# Designing a minibinder against RimK

The target was the S6 modification enzyme RimK, or the portion of it given here: MKDLTTQTGIIVKCSKTAIEFFQNAQLVDFFSALEIPKEFQDIAVEFYDLIMENDHLAALLGCRGNYDIAIQIDEVTGTMTGWHWFK

The starting minibinder was: NIDLEAMSFDEVIEFLDELEKEYPDYADVISTLKDMFREARDAAEEYAPELLAARKKEDTNQVEKLLRRIKKQQ

Modelled complex:
Amino acid sequence: MKDLTTQTGIIVKCSKTAIEFFQNAQLVDFFSALEIPKEFQDIAVEFYDLIMENDHLAALLGCRGNYDIAIQIDEVTGTMTGWHWFK
Amino acid sequence: NIDLEAMSFDEVIEFLDELEKEYPDYADVISTLKDMFREARDAAEEYAPELLAARKKEDTNQVEKLLRRIKKQQ
Repeated sequence: MKDLTTQTGIIVKCSKTAIEFFQNAQLVDFFSALEIPKEFQDIAVEFYDLIMENDHLAALLGCRGNYDIAIQIDEVTGTMTGWHWFK
Repeated sequence: NIDLEAMSFDEVIEFLDELEKEYPDYADVISTLKDMFREARDAAEEYAPELLAARKKEDTNQVEKLLRRIKKQQ
């Protein structure tokens, strides 16, 4: 899985079920696939990548069907701030 | 009910092993937390006592966060 370093120096690691945030090699936060909106849990398969969209972190969630979901995550709080379909 | 700060590193690791069996959907986070506790345990002689305590407190905070999120999912 690819690591991503935020502008604030947090190292973000993507696993199939979680996005994990590290500072000084220590886990300081995480976002679980089970924390996505309930409406998507039936189609969600796994996280597969991390991207920066306009300087904001997004986790790419693989889904059943024609589109995936980009989950926008606040790197400070580890919480979802938004989402959009991703092709 | 569970006072994680009172538990040894090994006791927390054993607790996390059991938690992983009950909540396999959190296995990646639980595995990471076990590694953090193992690393701190294995490096304990290299830490000043106050730094070891701070490391344990932070690792424990992440376990408590996990437990709160598990409860929220129910």

Nothing here was measured in an experiment: the structures and binding effects were all computed.

## Helix 2 and its neighbours

Round 1 combined D28V in helix 2 with E58Q in helix 3, and predicted affinity rose. The aspartate had hydrogen bonded to target S15 and T17, whereas valine rested against target S15 and A18. Binder position 58 traded contact with target Q26 for a hydrogen bond to the backbone of target L27. Either mutation could have been responsible, and both were kept in the template, the best design so far and the basis for each new round.

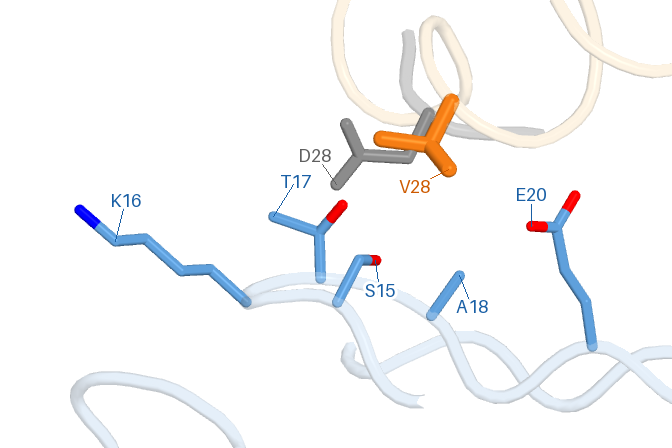
Binder mutation D28V is shown with the old side chain in gray, the new one in orange, and target S15, K16, T17, A18 and E20 in blue. Only one of the repeated predictions is pictured each time, with dashes for its possible hydrogen bonds; a bond that most other predictions lack is treated as absent in the text.

Round 2 paired Y26F, in the loop before helix 2, with D59E in helix 3, giving a much poorer predicted binder. Without its hydroxyl, the ring still touched target L34 but no longer S32. The longer acid at binder 59 lost what had been marginal contact with target Q26. These small changes did not readily explain so large a drop.

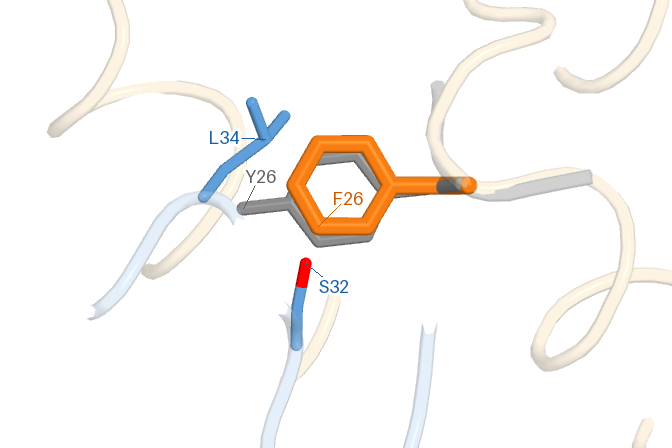
Binder mutation Y26F is shown beside target S32 and L34.

With V29M in round 3, predicted affinity fell sharply. The helix 2 valine had sat against target F30, and the variant could not be placed reliably on the target. A long methionine probably did not fit where a compact, branched side chain had.

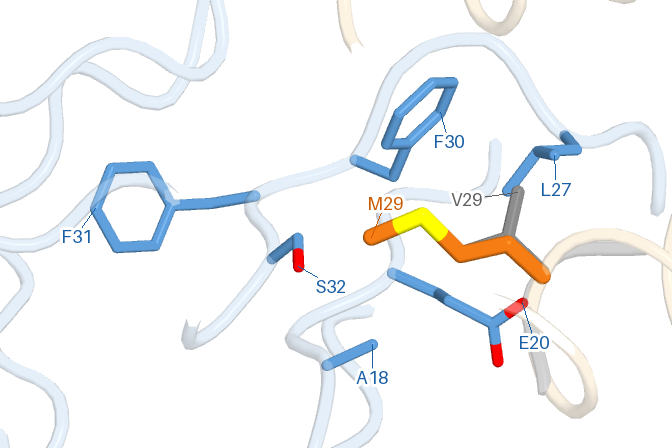
V29M is overlaid on the template's pose, with target A18, E20, L27, F30, F31 and S32.

Round 4 tried V28I, which was predicted to be harmless but no improvement. Isoleucine kept the contact with target S15 and lost the one with A18. The extra carbon apparently added nothing useful, and the template retained valine.

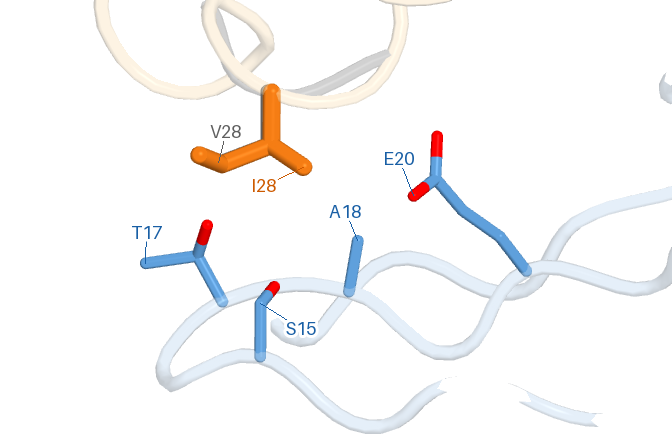
Binder mutation V28I is shown near target S15, T17, A18 and E20.

Round 5 introduced V29H and Q62V, together predicted to be very harmful. Binder V29 had touched target F30, and Q62 in helix 3 had lain against target L27 and V28. No dependable binding arrangement emerged for the variant. A polar histidine beside the phenyl ring or a valine with too little reach could have been the cause.

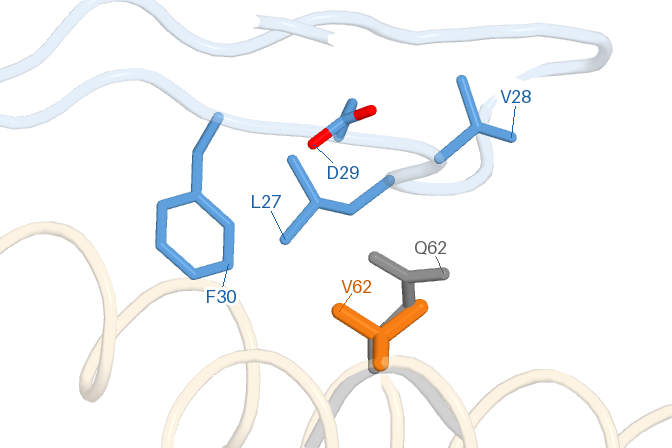
Q62V is overlaid on the template's pose, with target L27, V28, D29 and F30.

V28E, in round 6, made a poorer predicted binder. Glutamate touched target S15 but not A18, and binder Q62 lost target L27, although binder R69 gained contact with target E35. Isoleucine had given up the same alanine contact without penalty, so charge was the likelier problem, perhaps through repulsion from nearby target E20.

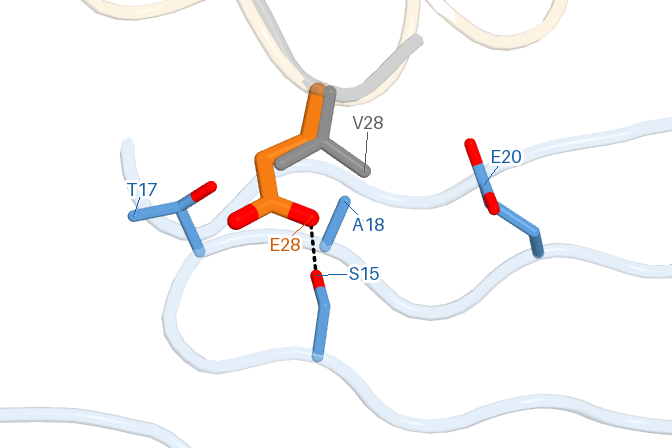
Binder mutation V28E is shown near target S15, T17, A18 and E20.

## Around target Q26 and L27

Round 7 made L33A in helix 2, and predicted affinity fell steeply. The leucine had met target L27, and with alanine the model found no convincing placement. Shortening the side chain presumably left a gap in a hydrophobic contact.

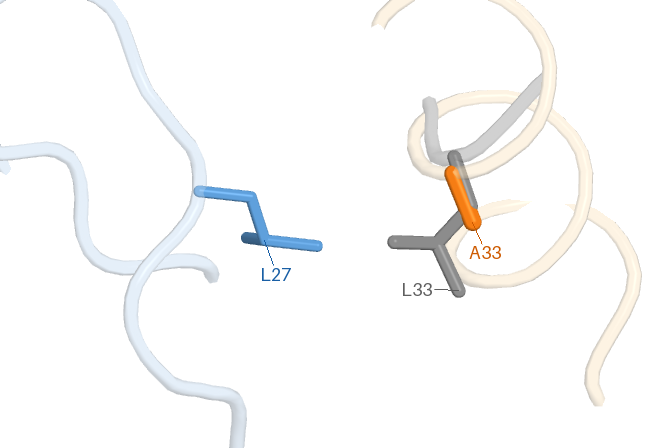
Binder mutation L33A is shown opposite target L27.

In round 8, R55Q in helix 3 was predicted to be strongly harmful. Arginine had lain against target Q26, while the variant's position on the target was uncertain. No salt bridge to the target had been involved, so the arginine's reach or its broader electrostatic effect may have mattered.

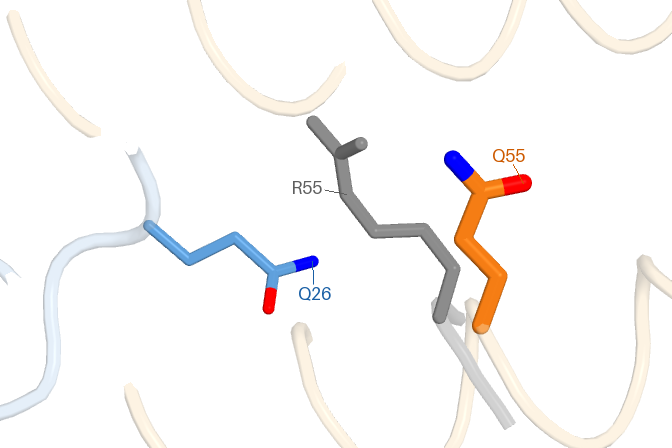
R55Q is overlaid on the template's pose, next to target Q26.

Round 9 combined T32I with R55M and produced a far poorer predicted binder. The helix 2 threonine had hydrogen bonded to target E20 while nestling against E20, F22 and L27. Isoleucine could not supply that hydroxyl, and methionine removed the charge from the side chain facing target Q26. Without a reliable model of this complex, or either mutation alone, the blame could not be divided.

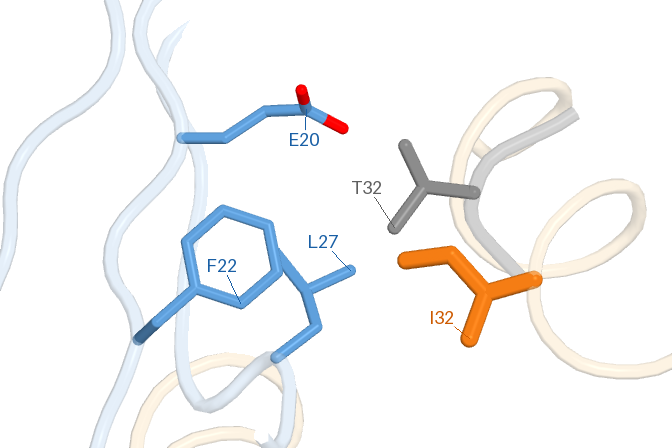
T32I is overlaid on the template's pose, with target E20, F22 and L27.

## Helix 3 and the approach to helix 2

Round 10 tested R69K in helix 3, and predicted affinity rose. Arginine had formed salt bridges with target D29 and E35. Lysine kept only the E35 bridge, but also lay against that residue, and it preserved both the contact with target F30 and the hydrogen bond to its backbone. Elsewhere, binder D59 regained a hydrogen bond to target Q26, and binder V28 lost target A18. The slimmer cation may have fitted this spot better, and R69K joined the template.

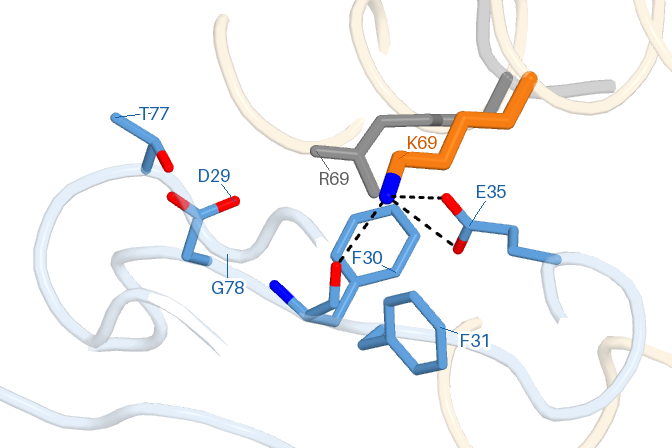
Binder mutation R69K is shown among target D29, F30, F31, E35, T77 and G78.

Y26L and D59K came together in round 11 and were predicted to be very harmful. Leucine still touched target L34, and lysine still hydrogen bonded to target Q26. Around them, binder D25 lost target L34, binder M36 moved from target Q26 to L27, and binder K65 gained contact with target D29. This reshuffling offered no clear explanation for the size of the loss.

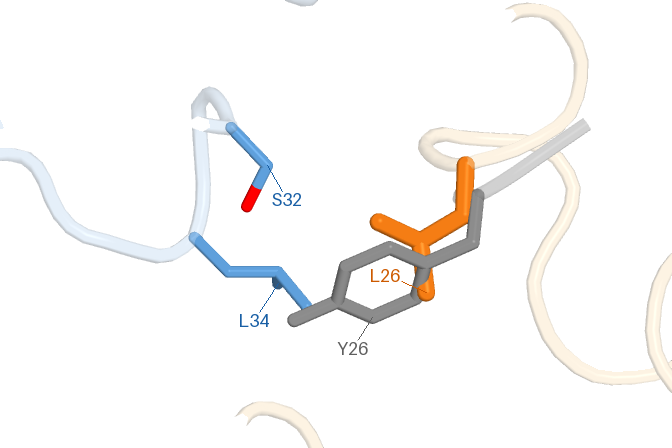
Binder mutation Y26L is shown beside target S32 and L34.

Round 12 tried V28L, and predicted affinity fell a long way. Valine had touched target S15, but leucine found no lasting partner, and binder D59 lost its hydrogen bond to target Q26. Since isoleucine had been tolerated, shape seemed more important than size: valine and isoleucine branch next to the backbone, and leucine one carbon farther out.

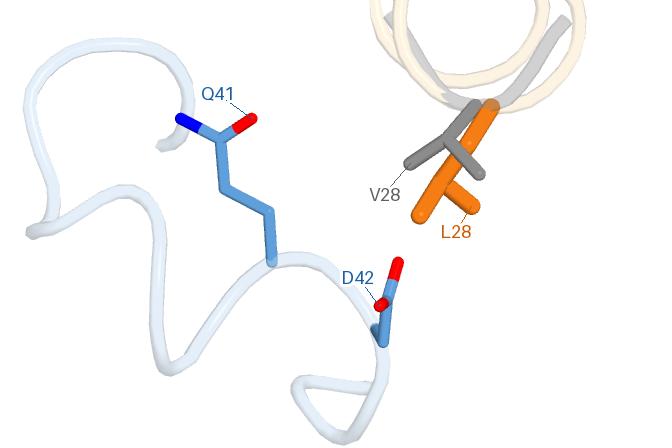
V28L is shown with the earlier binder overlaid on the new pose, near target Q41 and D42.

## The helix 3 surface

Q62I, in round 13, gave a better predicted binder and was carried forward. Glutamine had touched target L27 and V28 and hydrogen bonded to the latter's backbone. Isoleucine gave up that bond, kept both contacts and added target F30. Binder K65 also settled against target D29, while binder D59 lost its bond to target Q26. Covering more of this hydrophobic strand apparently outweighed the lost hydrogen bonds. That made V29H the stronger suspect in round 5, although Q62V was never tested alone.

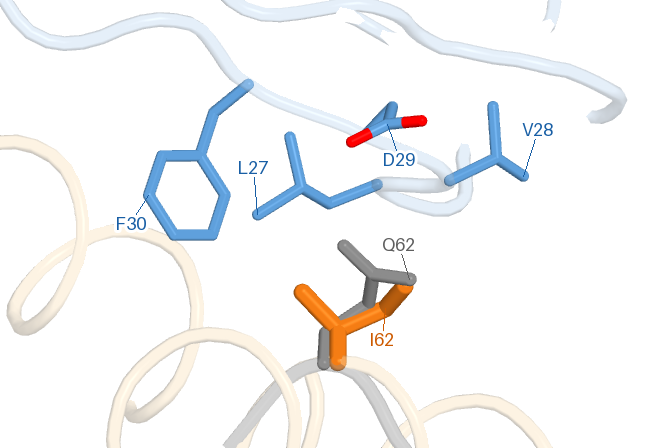
Binder mutation Q62I is shown against target L27, V28, D29 and F30.

Round 14 reversed a charge with R68E, and predicted affinity was essentially unchanged. Neither side chain engaged the target consistently, which probably explained the tolerance. Binder V28 picked up contact with target S15, but the template stayed as it was.

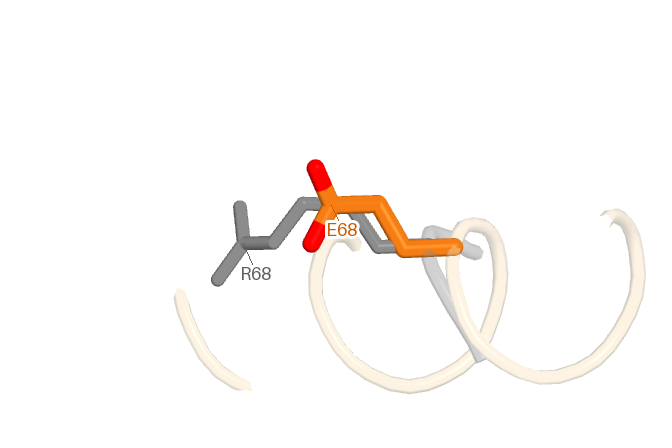
Binder mutation R68E is shown with no target residue close enough to draw.

## The binder's loops

Round 15 combined Y26W and Y47M, and the pair was predicted to be helpful. Tryptophan kept tyrosine's contacts with target S32 and L34 and extended to E35, while binder K65 gained a hydrogen bond to the backbone of target T77. Binder position 47 had no persistent contact before or after. The larger ring was thus the more plausible contributor, though this round did not isolate it. Both mutations entered the template.

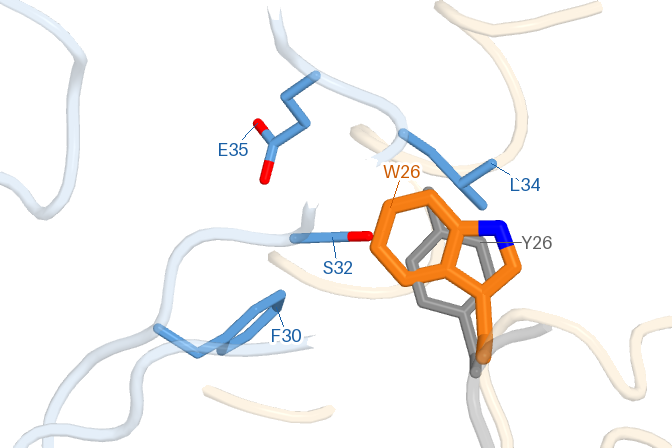
Binder mutation Y26W is shown with target F30, S32, L34 and E35.

In round 16, D25N with the reversion W26Y gave a much poorer predicted binder. The binder shifted on the target, losing the ring's contacts with target S32, L34 and E35, along with position 25's faint touch on L34. Binder T32 no longer rested against target E20, and binder K65 lost its bond to target T77. Tyrosine had served in earlier templates, so the reversion alone might not have accounted for all of this.

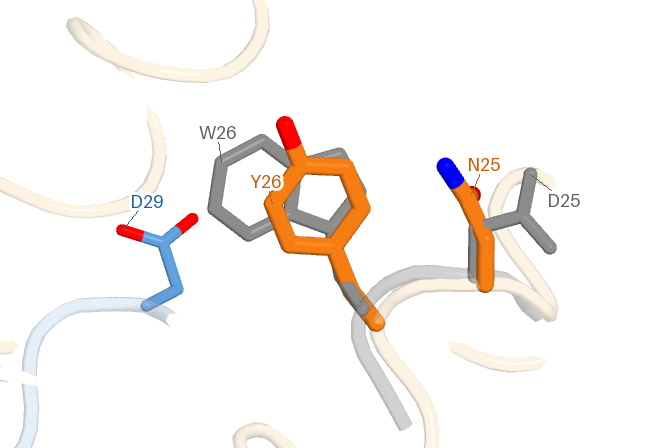
W26Y and D25N are shown with the earlier binder overlaid on the new pose, near target D29.

Round 17 made W26L alone, and predicted affinity fell. Leucine held on to target L34 but missed S32 and E35. Binder T32 lost packing against target E20, as did binder M36 and R55 against target Q26. The gains, including hydrogen bonds from binder R55 to target Q26 and from binder Q73 to the backbone of target L34, did not compensate. A broad indole ring seemed to cover this patch better than a smaller aliphatic group.

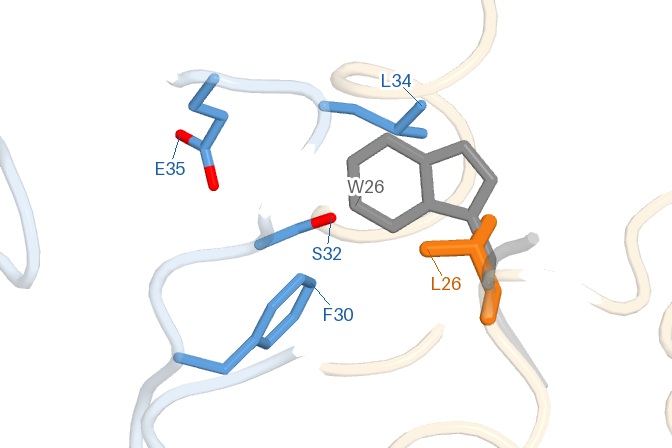
Binder mutation W26L is shown with target F30, S32, L34 and E35.

## The interface as a whole

The best design was the template from round 15, a far better predicted binder than the start. It carried Y26W, D28V, Y47M, E58Q, Q62I and R69K: NIDLEAMSFDEVIEFLDELEKEYPDWAVVISTLKDMFREARDAAEEMAPELLAARKKQDTNIVEKLLRKIKKQQ

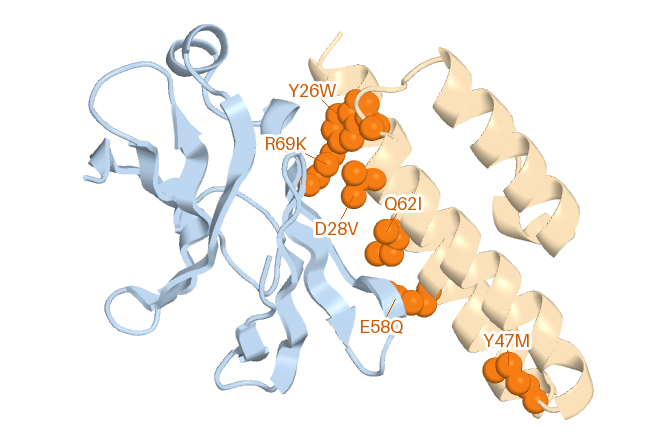
The whole complex is shown with the target in pale blue, the binder in pale orange, and side chains that differ from the start as orange spheres.

The predictions favored a closely fitted hydrophobic centre over target L27, V28 and F30, supplied by binder V29, L33, I62 and L66. Beside it, they favored tryptophan at binder 26, spanning target S32, L34 and E35, and an uncharged, beta-branched residue at binder 28. Polar contacts framed this centre, with binder T32 offering a hydroxyl to target E20, and binder K65 and K69 pairing with target D29 and E35. Binder M36 and R55 covered target Q26.

The single mutations to avoid, by these predictions, were methionine at binder 29, alanine at 33, glutamine at 55, leucine or glutamate at 28, and leucine in place of tryptophan at 26. Mutations at binder 25, 32 and 59 fared badly but were tested only in pairs, so their individual effects remained unresolved.